Scientist: The target is general odorant-binding protein 83a-like, from Papilio: MQISAILICLLVIQGSQVHATFKRGILECVEESKVSPQLVLQVTSGNWDVREDYRLKVWALCLLLKAKMMSKDGVFHLDVALTGVPENERRTVDKAIDDCLYKTIHKPEETAWHFLRCYHKNHPKYSFL

The starting minibinder is: QRPLLFRADLSPEERAAAIAAAEEARLRRMFSGYSPDVKRDLAALAKRVGIYDPAVVEEILNQ

All structures and outcomes here are computed, not measured.

Does the Glu23→His + Asp41→Val mutant bind more tightly than the starting design?

Colleague: Yes, it is predicted to bind more tightly, and it becomes the template for further changes. Binder position 23 only grazes target Arg24 either way. On helix 2, Val41 settles against target Pro37, Gln38 and Leu41, which Asp41 hardly reaches. A nonpolar side chain plausibly suits that largely greasy patch better than a charge, though neither change is tested alone.

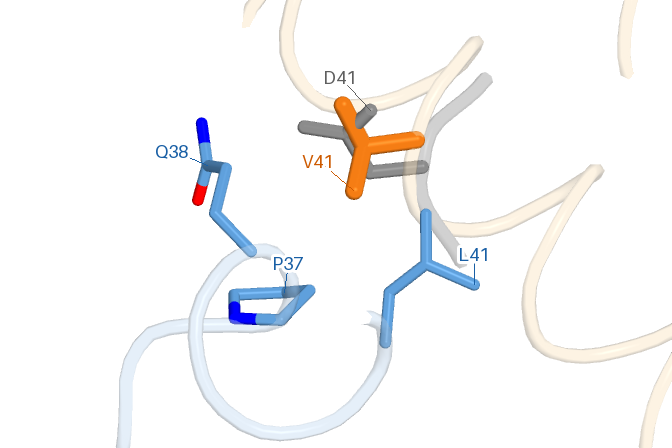
Asp41→Val beside target Pro37, Gln38 and Leu41, with the old side chain gray, the new one orange and target residues blue. Each close-up shows one of several predicted models, with close polar atoms joined by dashes; the text follows the consensus of the predictions, so the two can differ.

Scientist: Is Arg26→Thr + Tyr34→Phe + Val41→Thr worth synthesizing for tighter binding?

Colleague: No, it is expected to bind worse. Thr26 gives up the arginine's salt bridges to target Glu28 and Glu31, and loop residue 34 loses its hold on target Pro37. Thr41 keeps valine's contacts but brings a hydroxyl to that greasy patch. Any of these could contribute.

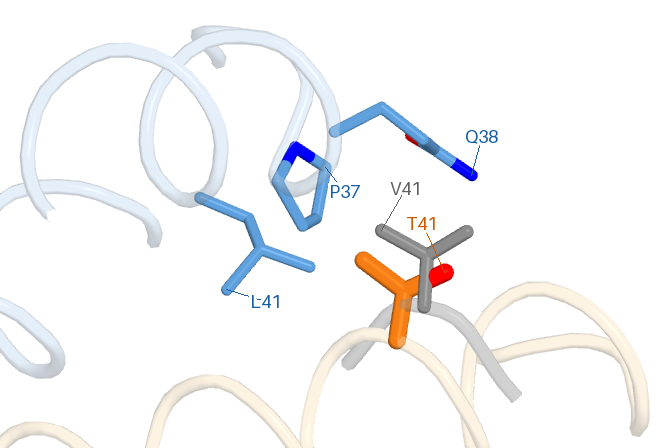
Val41→Thr beside target Pro37, Gln38 and Leu41.

Scientist: Does Ala22→Tyr + Ala44→Gln sacrifice binding strength?

Colleague: Yes, predicted strength falls. Tyr22, on helix 1, finds no lasting partner, while Gln44, on helix 2, leans more fully on target Leu41 than alanine does. Elsewhere, binder Arg29 loses its salt bridge to target Glu31, and binder Met30 leaves target Val30. Those losses may outweigh the added packing.

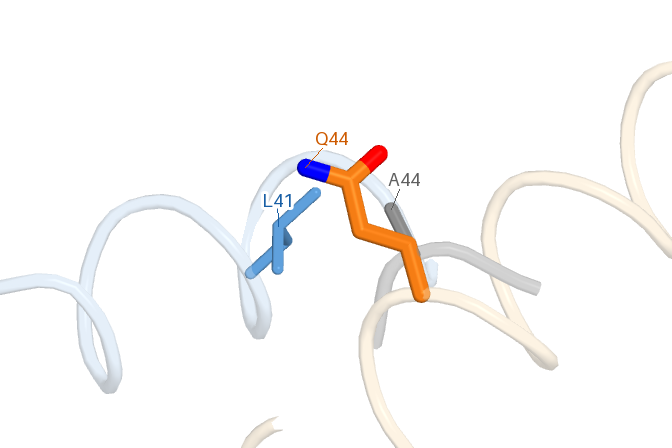
Ala44→Gln beside target Leu41.

Scientist: If the binder carried Ala22→Tyr + Met30→Val + Ala44→Gln, would binding get stronger?

Colleague: No, it is predicted to weaken. Tyr22 now reaches target Arg24, and Gln44 again meets target Leu41. On helix 1, the shorter Val30 keeps target Leu27 but not target Val30 or Glu31. The binder shifts: its Leu42 gains target Pro37, but its Arg26, Tyr34 and Val41 lose their links to target Glu31, Pro37 and Leu41, respectively. With so much rearranged, no single cause stands out.

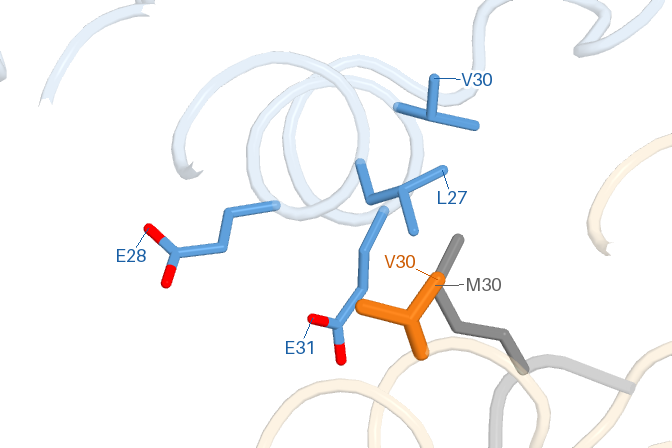
Met30→Val beside target Leu27, Glu28, Val30 and Glu31.

Scientist: Would ordering Phe6→Glu + Ser32→Gly + Arg48→Leu give me a better binder?

Colleague: No, an equivalent one by prediction, so the template stays. Binder positions 6 and 32 make no lasting target contact before or after. On helix 2, Leu48 still rests on target Thr44 and Ser45, without arginine's hydrogen bonds, and the backbone of binder Val49 gains a hydrogen bond to target Lys23. Packing may suffice at 48, or the gain may offset the loss.

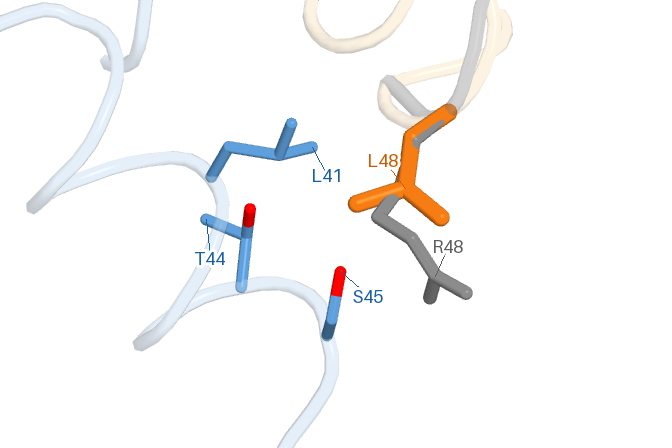
Arg48→Leu beside target Leu41, Thr44 and Ser45.

Scientist: After Arg26→Gly + Arg29→Pro + Ala46→Ser, does binding go down?

Colleague: Yes, predicted binding drops sharply, and the mutant cannot be placed reliably on the target. In the template, Arg26 pairs with target Glu28 and Glu31, Arg29 pairs with Glu31 too, and Ala46 brushes target Leu27. Glycine is very flexible and proline lacks a backbone hydrogen-bond donor, so helix 1 itself may be destabilized.

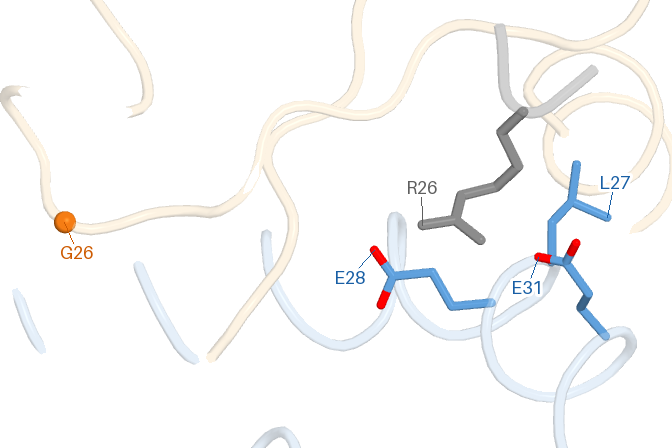
Arg26→Gly laid onto the template's pose, with target Leu27, Glu28 and Glu31.

Scientist: Does Arg26→Lys + Met30→Tyr + Ala46→Glu bind more tightly than the template?

Colleague: No, computed binding is far weaker, with no dependable arrangement to read contacts from. Lysine keeps the charge at 26. However, a rigid ring replaces the flexible methionine that lies against target Leu27, Val30 and Glu31, and an acid replaces the small alanine beside target Leu27. Crowding or a buried charge is plausible.

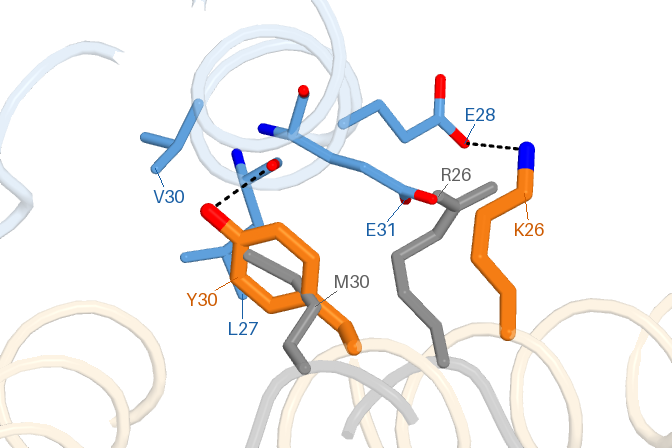
Met30→Tyr + Arg26→Lys with target Leu27, Glu28, Val30 and Glu31.

Scientist: Is Ala22→Tyr + Val56→Ala worth making if I want tighter binding?

Colleague: No, it is expected to bind much worse. Neither position holds on to the target before or after. Binder Arg26 gains a salt bridge to target Glu32 and binder Leu42 meets target Pro37, while binder Met30 leaves target Val30. These contacts don't explain so large a drop. Trimming Val56, in helix 3, might loosen the binder's own fold.

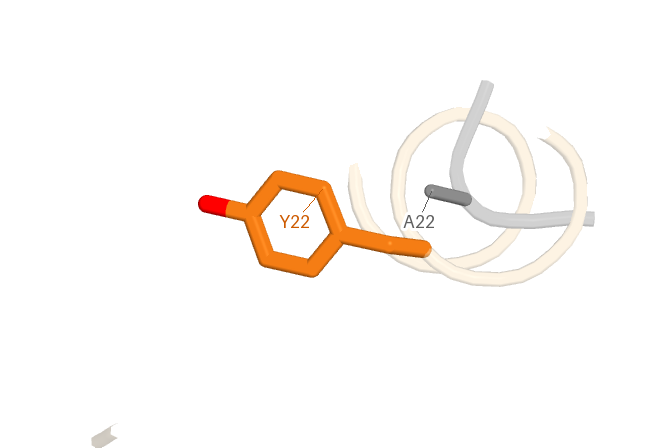
Ala22→Tyr, with no target residue near enough to draw.

Scientist: Does Arg26→Thr + Met30→Val cost binding strength?

Colleague: No, predicted strength improves, and this becomes the template. Thr26 rests on target Glu28 without the former salt bridges, and binder Val30 keeps only target Leu27. Binder Arg29 now lies against target Glu31, binder Leu42 takes over from Tyr34 on target Pro37, and binder Val41 leaves target Leu41.

The contacts don't readily explain the gain, though shorter side chains may let helix 1 seat better. Both changes appear in earlier losing mutants, so a combination's result is no verdict on each member.

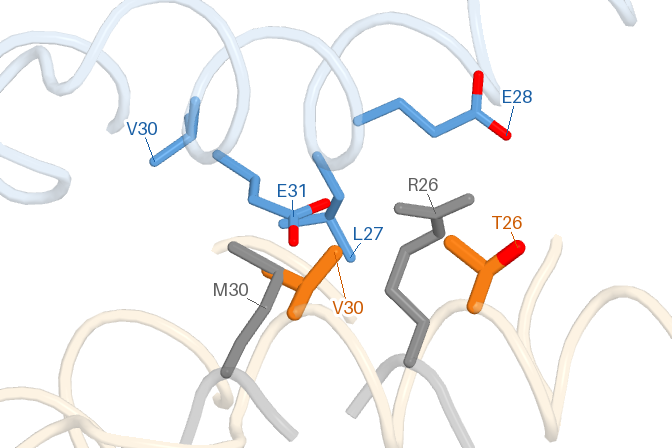
Met30→Val + Arg26→Thr beside target Leu27, Glu28, Val30 and Glu31.

Scientist: Would I get a better binder by ordering Arg29→Thr + Ala44→Gln + Ile51→Val?

Colleague: No, a far worse one, as modelled. Thr29 scarcely reaches target Glu31, where arginine supplies packing and a salt bridge. In the binder's loop, Val51 keeps target Arg24 but loses Lys23. Gln44 adds packing against target Leu41, apparently too little to compensate, if it helps at all.

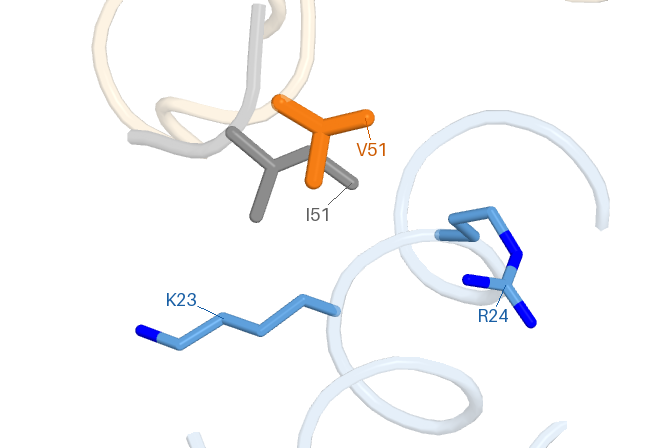
Ile51→Val beside target Lys23 and Arg24.

Scientist: Does binding fall after Val41→Gln + Leu45→Phe?

Colleague: Yes, it is predicted to fall steeply, and no trustworthy placement emerges. The template's Leu45, on helix 2, nestles among target Ile26, Leu27, Val40, Leu41 and Thr44. Phenylalanine may be too bulky for that hydrophobic hollow. Glutamine also replaces the compact valine against target Pro37 and Gln38 with something longer and polar, so the blame may be shared.

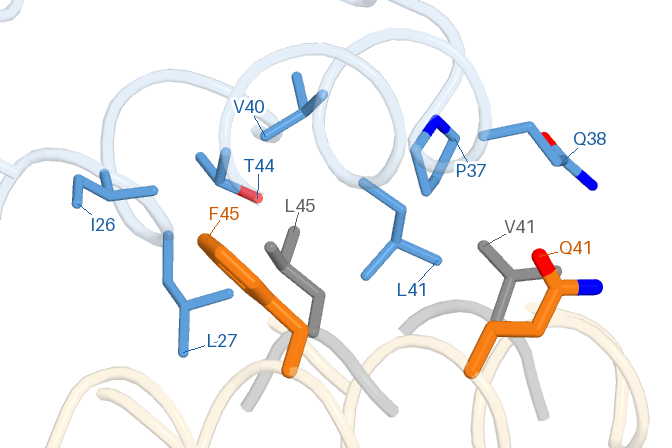
Leu45→Phe + Val41→Gln with target Ile26, Leu27, Pro37, Gln38, Val40, Leu41 and Thr44.

Scientist: Does Leu45→Val + Ala46→Leu hold the target more tightly?

Colleague: No, modelled binding is weaker. Val45 retains target Leu27, Val40 and Leu41 but falls short of Ile26 and Thr44, while Leu46 presses on target Leu27. The binder moves, bringing its His23 onto target Glu28 and its own Leu27 onto the target's Leu27. Its Arg29, Val30 and Arg48 lose packing with target Glu31, Leu27 and Thr44, respectively. The new contacts seem a poor trade for a filled hollow.

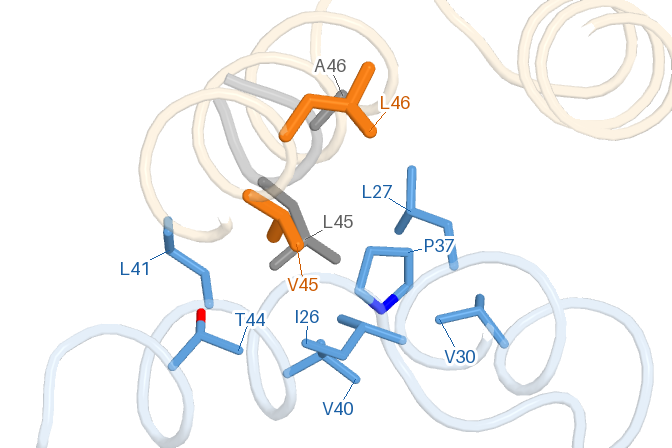
Leu45→Val + Ala46→Leu among target residues including Ile26, Leu27, Val40, Leu41 and Thr44.

Scientist: With Tyr34→Phe + Val49→Asp, would binding strengthen?

Colleague: No, it is predicted to weaken greatly, leaving the binder's position uncertain. In the template, Tyr34 only skims target Val30 and Pro37, whereas Val49, on helix 2, sits against target Lys23 and Ile26. Burying aspartate beside isoleucine could cost more than pairing with lysine repays. Still, Tyr34→Phe also appears in an earlier loser and cannot be cleared.

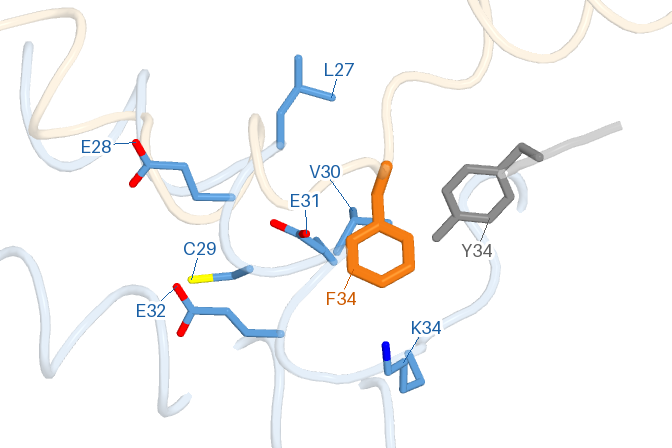
Tyr34→Phe laid onto the template's pose, with target residues including Leu27, Val30, Glu31 and Lys34.

Scientist: Would ordering Arg29→Glu + Val38→Thr + Arg48→Leu improve on what I have?

Colleague: No, predicted binding is about level, so the template stands. Glu29 puts a like charge near target Glu31 in place of a salt bridge. Thr38, on helix 2, keeps target Pro37, and Leu48 again covers target Thr44 and Ser45 without hydrogen bonds. Binder Tyr34 and Val41 regain target Pro37 and Leu41, respectively, perhaps offsetting the repulsion. Neither arginine looks indispensable.

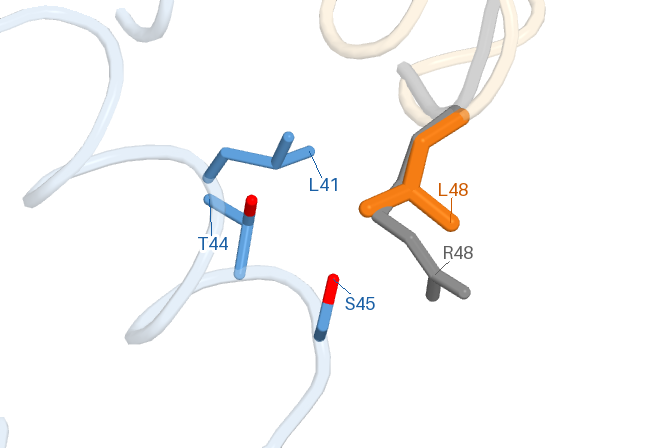
Arg48→Leu near target Leu41, Thr44 and Ser45.

Scientist: After Leu42→Ile + Leu45→Ala, does binding decline?

Colleague: Yes, computed binding declines greatly. Ile42 preserves the helix 2 contact with target Pro37, but Ala45 reaches only Leu41 in the target's hollow, and binder Arg48 lets go of target Thr44. Binder Tyr34 and Val41 recover target Pro37 and Leu41 without rescuing it. The emptied hollow is the likeliest cause.

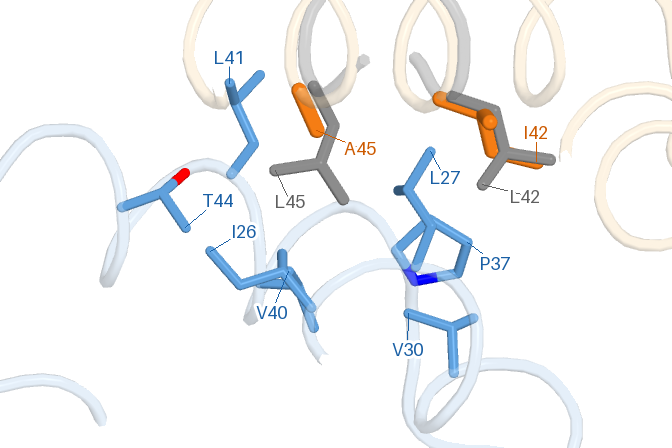
Leu45→Ala + Leu42→Ile among target residues including Ile26, Leu27, Pro37, Val40, Leu41 and Thr44.

Scientist: Does Ala22→Tyr + Leu27→Ile + Val38→Gly bind more tightly than the template?

Colleague: Yes, it is predicted to, and it becomes the template. Where alanine has no partner, Tyr22 lies against target Arg24 and hydrogen-bonds to target Glu28. Binder Ile27 grazes target Leu27 as before, and Gly38 gives up target Pro37, which binder Tyr34 picks up. Binder Val30 moves from target Leu27 to Glu31. Tyrosine's ring and hydroxyl may drive the gain, but earlier Tyr22 mutants lack that hydrogen bond and lose, so any benefit seems to depend on context.

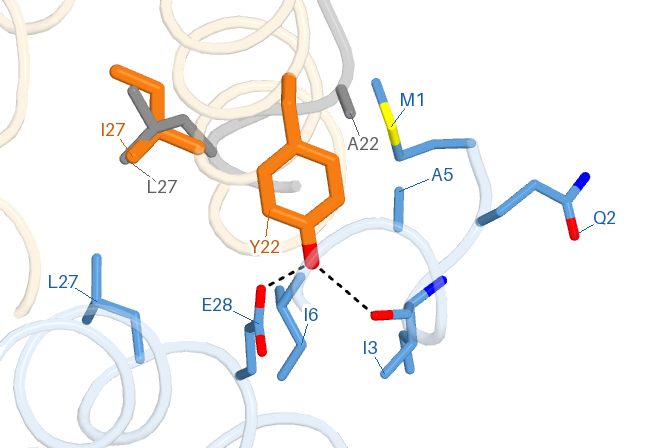
Ala22→Tyr + Leu27→Ile with target residues including Leu27 and Glu28.

Scientist: Which design is best overall?

Colleague: That one, predicted to bind far better than the start. It carries Ala22→Tyr + Glu23→His + Arg26→Thr + Leu27→Ile + Met30→Val + Val38→Gly + Asp41→Val.

Its sequence is: QRPLLFRADLSPEERAAAIAAYHEATIRRVFSGYSPDGKRVLAALAKRVGIYDPAVVEEILNQ

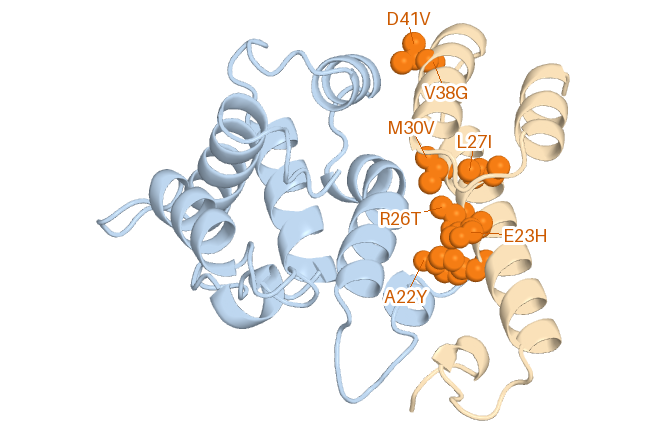
The final complex, target pale blue and binder pale orange, with side chains that differ from the start as orange spheres.

Scientist: What does this target want from a binder?

Colleague: The predictions favor a closely fitted hydrophobic face on helix 2, centered on Leu45 among target Ile26, Leu27, Val40, Leu41 and Thr44. Binder Val41 and Leu42, helped by Tyr34, cover the area around target Pro37. Binder Val49, Ile51 and Tyr52 cover target Lys23, Arg24, Ile26 and Leu27.

On helix 1, they favor compact residues at 26 and 30 together, and a Tyr22 able to reach target Arg24 and Glu28. Salt bridges appear negotiable, and binder position 48 accepts arginine or leucine.

They disfavor mutants that enlarge or shrink the binder's Leu45, put acids at 46 or 49, put polar side chains at 41 or glutamine at 44, trim Ile51 or Val56, or bring glycine and proline into 26 and 29. Every mutant combines changes, so each of these preferences is an inference.